# Shaping a nanobody against a DUF3219 family protein

A tyrosine on a loop of the target, a DUF3219 family protein from Bacillaceae, is the landmark of this site: the starting nanobody surrounds it with side chains from its framework and all its antigen-binding loops (CDRs). All structures and outcomes here are model predictions, and experiments might show different effects on binding.

Target sequence: MKDTVLLNQTELKPYSFKKETADNGAVKITMDFKVHSSNYHEITTLLYNQTLEVNVLGEDLSFKGTIINYSASLTNLYVEGAAGDFHLELLEIQ

Starting nanobody: QVQLQESGGGVVGPGGSLRLACAFSGRSFRGYDIAWFRQTPGEERDFVAAIGAYLGITSYGDFVEGRFTITRDNAKNTVNLQMNFLKPEDTADYYCAAKHADDPSVEFDYWGQGTQVTVSS

The two are predicted to dock like this:
């Protein structure tokens, strides 16, 4: 079961999603999602923001967060129709 | 306005290493995706590696098989390609190319002149 996640106005549909509560009560979201050559520029530009408005629709969860970790799989995204895997970790700003 | 200059090519034996550099001249280096391609005479260019604007996300061609590492230094406006465990089939002209990250096209707009890598047995 996969939740839809909004980062600002951009919709992501991760194929892997985990929510945790840190020791100080802050929410942490870990997710994996596909990025395609057609939207790679939009995703990288979005993720460069210092803070993001996070809304997890399936769990009625909203918070302002920051990226604490990210990685991507090795794939050539500069070919039409190509896709890659992104791993993203977000932490609620207290 | 954007100009690219490759360096670091040369001749090396099988199993050897070379480090290529791509010097970027122009404004807003941080906002460009930078890639390396290679070409042998009579063949199409092959994608070797890329490092994305802003977040620096890396990707590699399948033939790289973990042997090459691409890095960028935004302070020096350079991108480097560390090539390890070189094989004779890696012999080619290596080109760096640049594409602005805001451009949704997959094509690179700016190209360097190339640097030759020769792996001889």
């Amino acid at each position: 079961m996969k939740d839809t996640v909004l980062l600002n106005q951009t919709e992501l549909k991760p194929y892997s999603f985990k929510k945790e509560t840190a020791d100080n009560g802050a929410v942490k979201i870990t997710m994996d999602f596909k990025v395609h050559s057609s939207n790679y520029h939009e995703i990288t530009t979005l993720l460069y923001n210092q803070t993001l408005e996070v809304n997890v629709l399936g769990e009625d969860l909203s918070f302002k967060g920051t990226i604490i970790n990210y990685s991507a799989s090795l794939t050539n995204l500069y070919v039409e129709g190509a896709a890659g895997d992104f791993h993203l970790e977000l932490l609620e700003i207290q | 306005q954007v100009q690219l200059q490759e360096s670091g090519g040369g001749v090396v034996g099988p199993g050897g290493s070379l480090r290529l550099a791509c010097a970027f001249s122009g404004r807003s280096f941080r906002g460009y995706d930078i890639a390396w391609f290679r070409q042998t005479p009579g063949e199409e260019r092959d994608f070797v590696a890329a490092i994305g604007a802003y977040l620096g996300i890396t990707s590699y061609g399948d033939f790289v098989e973990g042997r090459f590492t691409i890095t960028r230094d935004n302070a020096k406006n350079t991108v480097n390609l560390q090539m390890n465990f070189l094989k004779p089939e890696d012999t080619a002209d290596y080109y760096c190319a640049a594409k602005h990250a805001d451009d949704p096209s997959v094509e690179f707009d700016y190209w360097g002149q190339g640097t030759q890598v020769t792996v001889s047995s």

Numbering runs sequentially along each chain, not by an antibody scheme. The landmark is target Y78, contacted by binder D33, F47, A50, K99, V106 and F108. Nearby, CDR2 lies against the target's helical residues T44, L47 and Y48 and strand residues Y70, A72 and F86. Every mutation is in the binder, and each mutant is compared with the template, the best design so far.

## 1. G52S/I57L/T58W

In CDR2, G52 grazes target Y40, I57 rests against A72 and F86, and T58 brushes L74. With all three replaced, the modelled interaction gets weaker, and the template stays. The mutant has no reliable docked position. Added bulk at 52 or 58 may crowd the interface, but the effects cannot be separated.

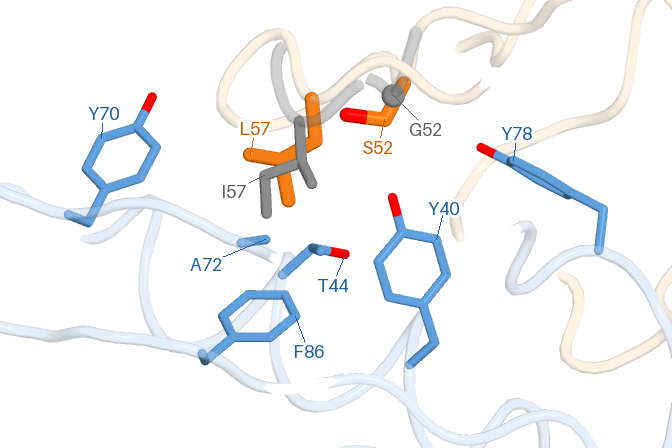
I57L and G52S near target Y40, A72 and F86, with old side chains gray, new ones orange and target residues blue. Dashes in these pictures mark polar contacts in a single prediction; the description keeps to bonds found in a majority of the models.

## 2. Y54L/A101S/V106F

Binder Y54 lies against target Y48, while in CDR3 A101 skims H41 and V106 contacts Y78 and E80. The modelled interaction is essentially unchanged, so the mutations are not kept. L54 meets T44, T45 and Y48, S101 forms a backbone hydrogen bond with H41, and the larger F106 also reaches S37 and V79. Extra contacts do not automatically bring a predicted gain.

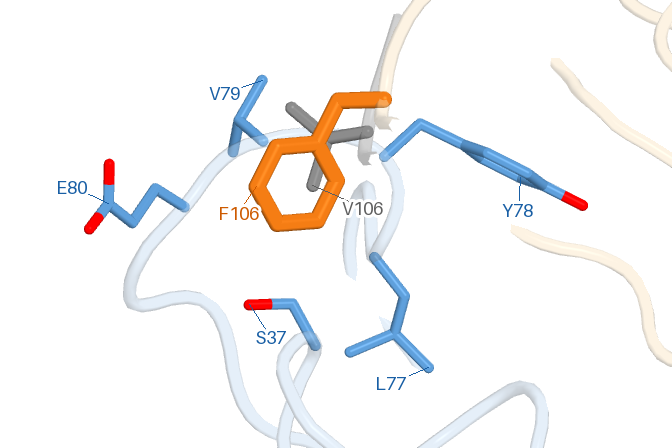
V106F beside target S37, Y78, V79 and E80.

## 3. G52L/V106G

G52, close to target Y40, gains a side chain, and V106, against Y78 and E80, loses one. The result is a weaker modelled interaction with no dependable pose, and the template is retained. Leucine may not fit where glycine sat, and glycine cannot replace valine's nonpolar surface.

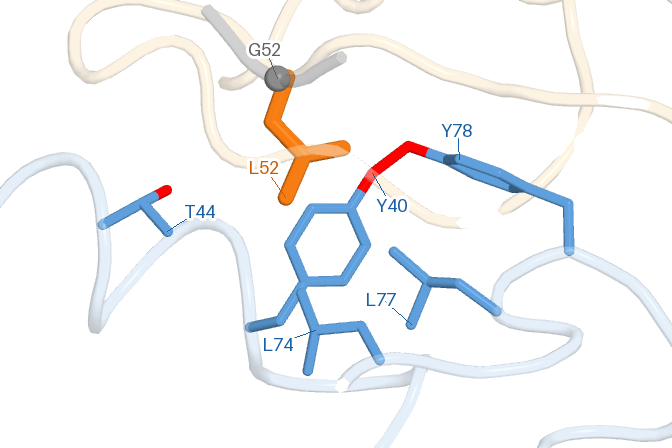
G52L among target Y40, T44, L74 and Y78.

## 4. D33F/Y54L/V106H

D33 in CDR1 contacts and hydrogen-bonds to target Y78, Y54 touches Y48, and V106 touches Y78 and E80. The modelled interaction weakens, and the mutant, which cannot be placed with confidence, is dropped. Since Y54L was tolerated in mutant 2, suspicion falls on phenylalanine's inability to keep the hydrogen bond, or on the more polar histidine.

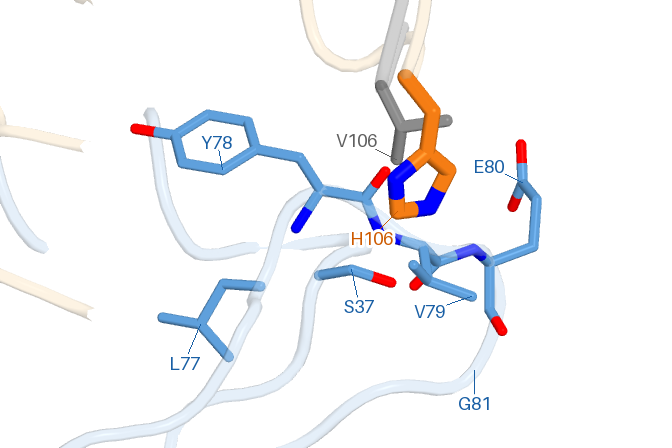
V106H near target Y78 and E80, overlaid on the template's pose.

## 5. Y54S/S59G

Both CDR2 residues shrink: Y54, against target Y48, and S59, which skirts the loop from L74 to L77. This pair weakens the modelled interaction and is discarded. No convincing complex emerges. Serine probably offers the helix too little surface compared with tyrosine or leucine, and glycine may loosen the binder's backbone.

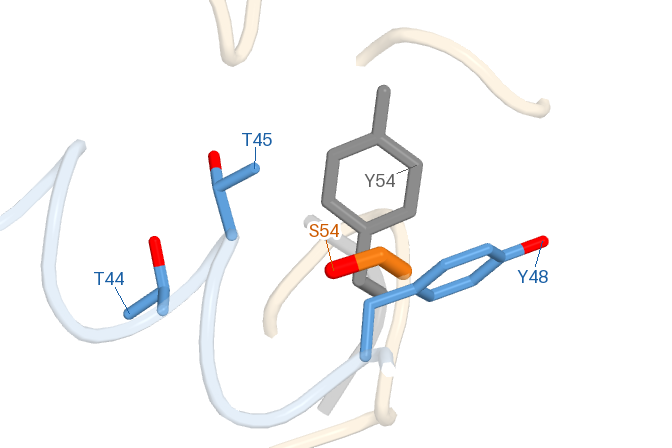
Y54S facing target T44, T45 and Y48.

## 6. S59T/A101Y/F108N

S59 lightly touches target L74 to L77, A101 grazes H41, and F108 in CDR3 leans on Y78. Again the modelled interaction is weaker, and the template stands. The binding mode becomes uncertain. Asparagine gives up an aromatic contact with Y78, although the bulky Y101 or branched T59 could also contribute.

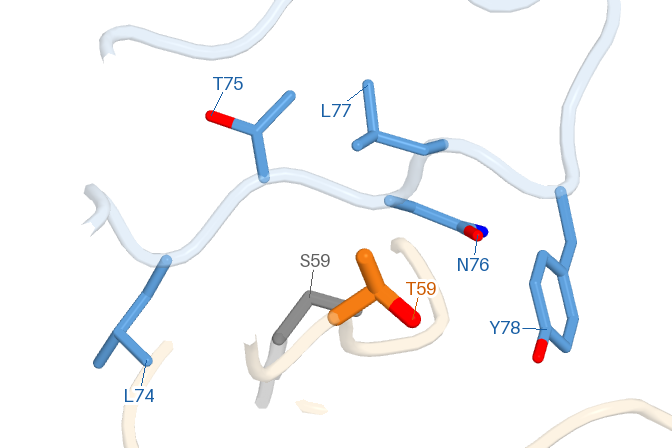
S59T beside the target loop from L74 to Y78.

## 7. A50W/F108L

A50 in CDR2 and F108 both contact target Y78. Replacing them gives a weaker modelled interaction, so neither change is adopted. The nanobody finds no settled position. Tryptophan plausibly overfills a space suited to a methyl group, while leucine lacks phenylalanine's flat face.

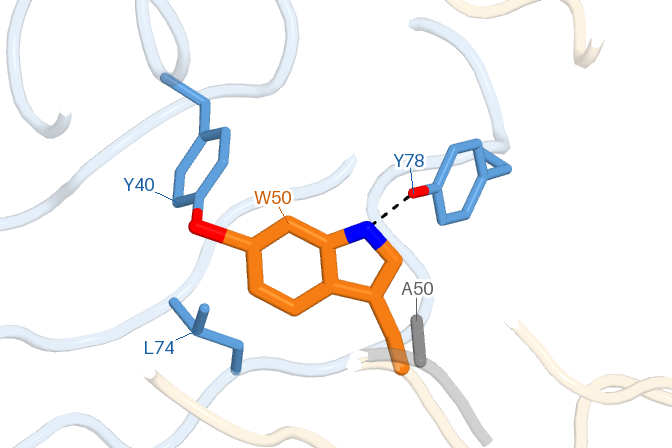
A50W near target Y40, L74 and Y78.

## 8. D33F/A101S

D33 hydrogen-bonds to target Y78, and A101 sits at the edge of H41. The modelled interaction gets weaker, with no trustworthy pose, and the template is kept. A101S was tolerated in mutant 2, which makes D33F the likelier cause: it substitutes a large nonpolar ring for a hydrogen-bond acceptor.

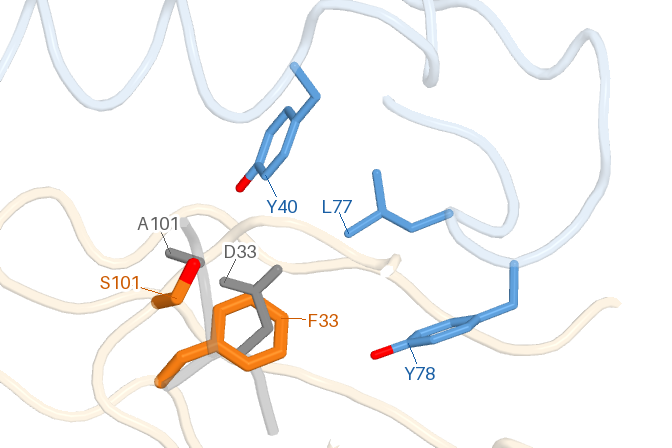
D33F and A101S with target Y40, L77 and Y78.

## 9. A50G/K99H

A50 and the CDR3 residue K99 both lie against target Y78. The mutant's modelled interaction is weaker, and it is set aside. Its placement is unresolved, but removing alanine's methyl group may leave a gap, and histidine may not reproduce the contact of lysine's long, flexible chain.

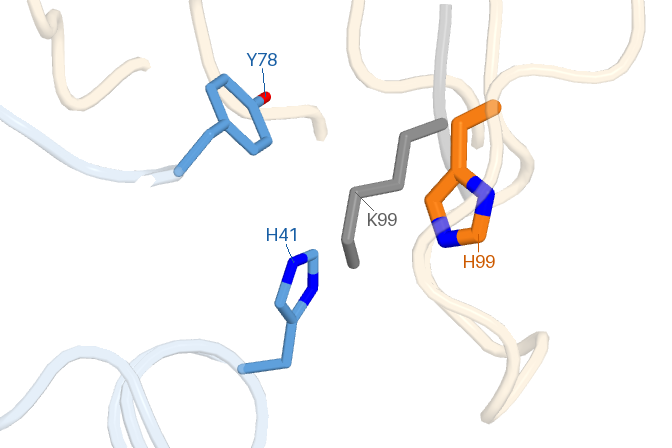
K99H near target H41 and Y78.

## 10. D33S/S59D

Serine and aspartate trade places: D33 bonds to target Y78, and S59 brushes L74 to L77. The exchange weakens the modelled interaction and is not retained. No clear docking remains. Serine may be too short to reach Y78, and a negative charge at 59 may sit poorly beside leucines and backbone carbonyls.

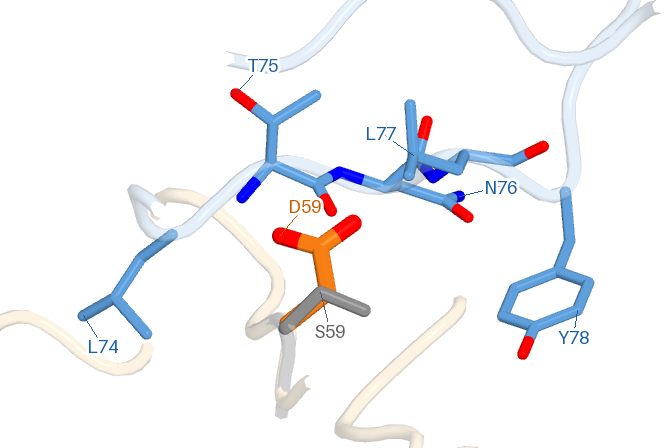
S59D by target L74 to Y78, overlaid on the template's pose.

## 11. D33T/L55G/I57L

D33 bonds to target Y78, and I57 contacts A72 and F86. L55 in CDR2 nestles among T44, L47, Y48 and Y70, with a backbone hydrogen bond to Y70. A weaker modelled interaction follows, leaving the template in place. The pose is indeterminate. Losing aspartate and the well-surrounded L55 side chain seems more consequential than exchanging isoleucine for its isomer.

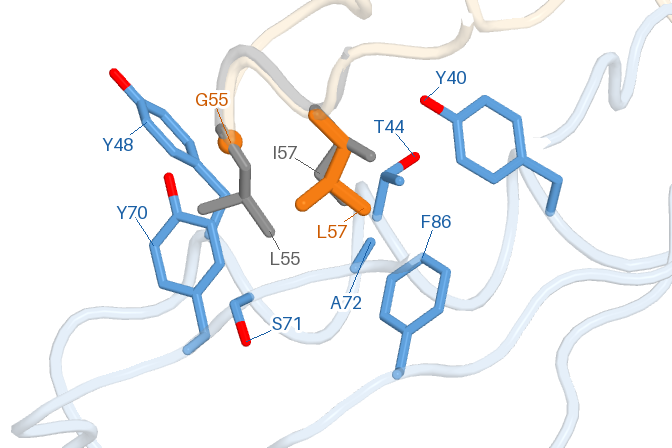
I57L and L55G near target T44, Y48, Y70 and F86, overlaid on the template's pose.

## 12. R30Y/F108M

R30 in CDR1 has no persistent target contact, whereas F108 rests on Y78. The modelled interaction weakens, and the mutant is not carried forward. It lacks a credible bound arrangement. Flexible methionine may be a poor substitute for a rigid ring, though R30Y cannot be excluded as a cause.

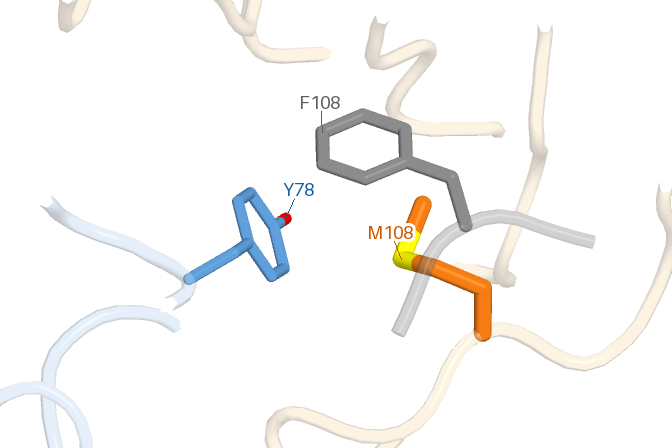
F108M beside target Y78.

## 13. S59Q/P104S

S59 only skims target L74 to L77, and P104 in CDR3 contacts H41. The modelled interaction gets stronger, and this mutant becomes the template. Q59 lies against L74 and hydrogen-bonds to the backbone of L77, S104 makes no lasting contact, and binder D33 gains a hydrogen bond to H41. Glutamine's reach and neutral amide probably suit the loop, although releasing the proline may also help.

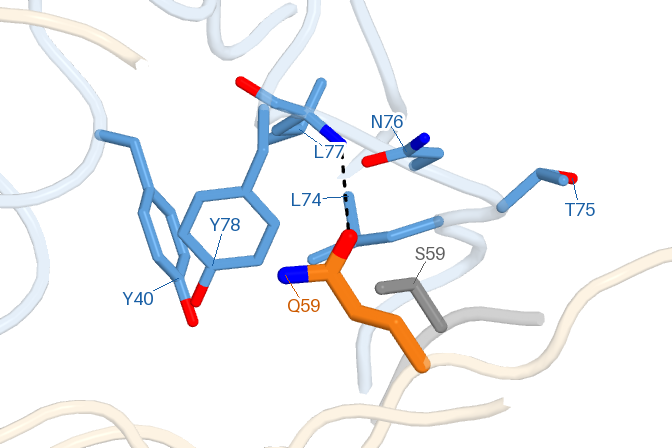
S59Q beside target L74, N76 and L77.

## 14. G31Y/I57L

G31 in CDR1 makes no steady contact, and I57 now touches target Y70 and F86. Together the mutations strengthen the modelled interaction, and both enter the template. Y31 remains without a regular partner, but L57 contacts Y70, A72, L74 and F86. Binder Y54 adds T44 and T45, and L55 trades Y48 for F86, while the D33 bond to H41 disappears.

Leucine branches farther from the backbone than isoleucine and may fit this hydrophobic patch better, though an indirect effect of Y31 is possible. Mutants 1 and 11 also carried I57L, so their other mutations may have masked its value.

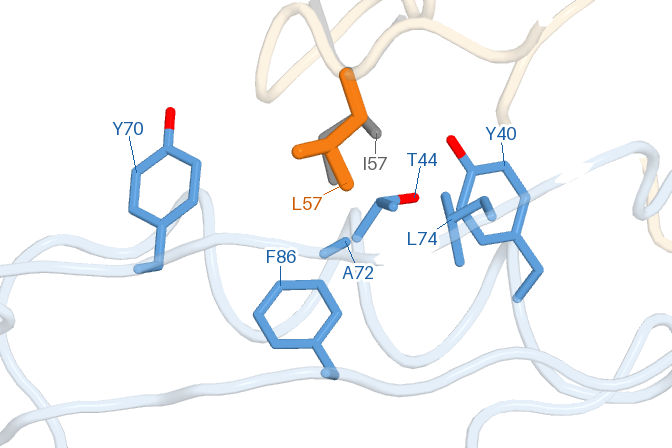
I57L among target Y70, A72, L74 and F86.

## 15. Q59S/D103S

Q59 contacts target L74 and bonds to the L77 backbone, while D103 in CDR3 grazes H41. Here the modelled interaction gets weaker, so the template is unchanged. S59 still touches L74 but loses the hydrogen bond, and binder F47 loses contact with Y78. S103 grazes H41 as before, which points to the shortening at 59 as the likelier cause.

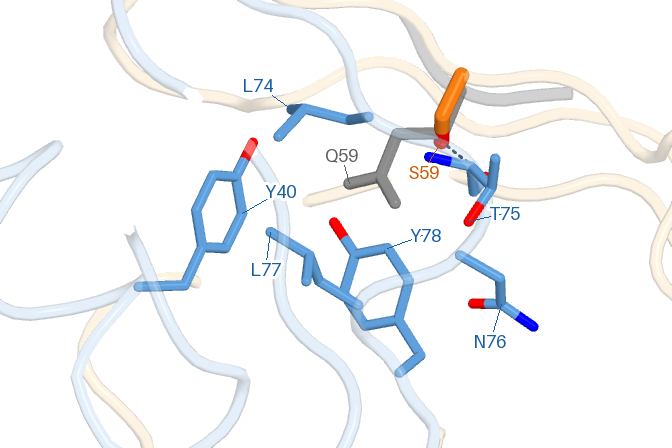
Q59S beside target L74, N76 and L77.

## 16. D33A/D102T

D33 hydrogen-bonds to target Y78, and D102 in CDR3 to T45. Without these aspartates the modelled interaction is far weaker, and the template stays. No pose can be assigned confidently. Alanine's side chain cannot bond to Y78, and every mutant lacking D33 has lost ground, although T102 may share responsibility.

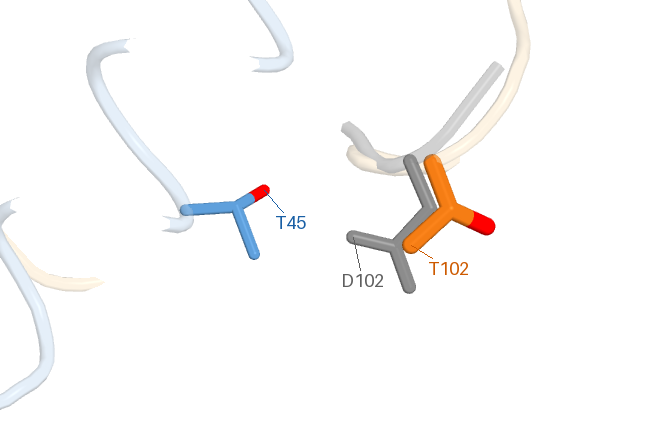
D102T near target T45, overlaid on the template's pose.

## 17. D102N/D103N/F108Y

D102 bonds to target T45, D103 brushes H41, and F108 lies against Y78. These conservative substitutions weaken the modelled interaction greatly and are rejected. The complex is too uncertain for contacts to explain why. One possibility is that the space around 108 cannot accommodate even an added hydroxyl.

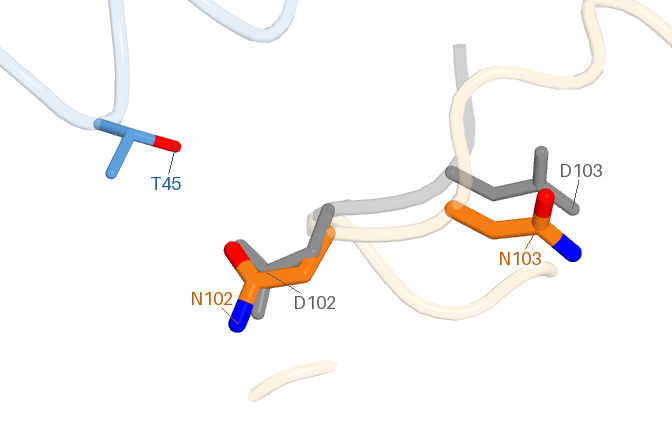
D102N and D103N near target T45, overlaid on the template's pose.

## 18. A101G/D102S/D103S

A101 and D103 skim target H41, and D102 bonds to T45. With smaller residues at all three positions, the modelled interaction becomes stronger, giving a new template. G101 grazes H41 and T44, S102 grazes H41 and T45, and S103 stays at the edge of H41. The T45 hydrogen bond is gone, so these contacts do not explain the gain. A more flexible, less charged loop may settle more easily beside the helix.

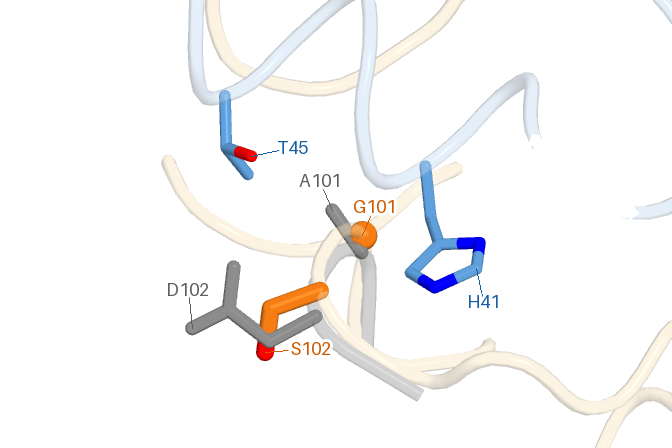
D102S and A101G near target H41 and T45.

## 19. Y54Q/L55N

Y54 covers target T44, T45 and Y48. L55 contacts T44, L47, Y70 and F86 and keeps its backbone bond to Y70. The modelled interaction gets much weaker, and the template is retained. The mutant has no well-defined pose, probably because polar amides are costly to bury against this largely nonpolar surface.

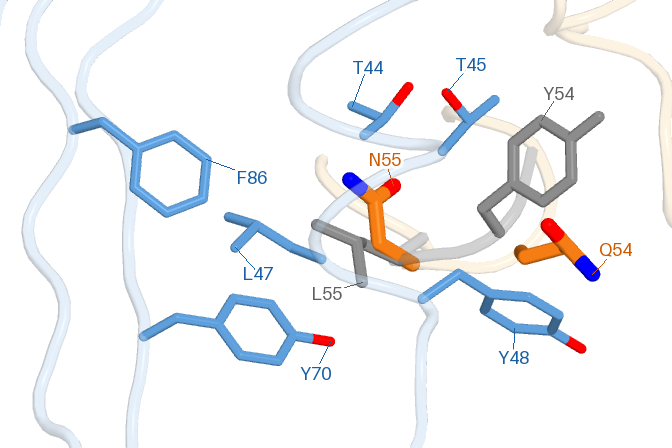
L55N and Y54Q near target T44, L47, Y48 and Y70, overlaid on the template's pose.

## What the target favors

The best design is mutant 18, which carries G31Y/I57L/S59Q/A101G/D102S/D103S/P104S. Its modelled interaction is far stronger than the starting nanobody's, and its interface is predicted with moderate confidence. In this complex, binder R30 also hydrogen-bonds to target Y48, and S104 contacts H41.

Final nanobody: QVQLQESGGGVVGPGGSLRLACAFSGRSFRYYDIAWFRQTPGEERDFVAAIGAYLGLTQYGDFVEGRFTITRDNAKNTVNLQMNFLKPEDTADYYCAAKHGSSSSVEFDYWGQGTQVTVSS

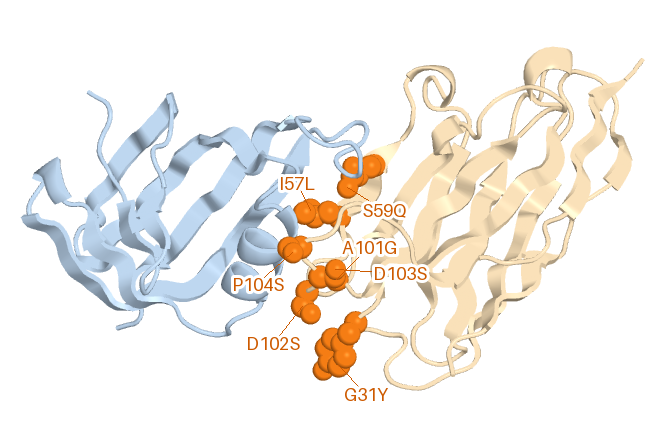
The final complex, with the target pale blue, the binder pale orange and side chains that differ from the start as orange spheres.

Because mutations came in groups, preferences at single positions are inferences. Around target Y78, the predictions favor keeping binder D33 as a hydrogen-bond acceptor, a small A50, a long K99 and an aromatic F108. Binder F47, never varied, and V106 complete this enclosure, with phenylalanine apparently tolerated at 106.

Against the target's helix and strands, the predictions favor substantial hydrophobic side chains: tyrosine or perhaps leucine at binder position 54, and leucine at 55 and 57. Glutamine at 59 reaches the backbone of target L77, and small, uncharged residues suit binder positions 101 to 104 near target H41. The changes to avoid are added bulk at binder positions 50 and 52, tiny or polar side chains at 54 and 55, and replacement of D33 or F108 beside the target's tyrosine.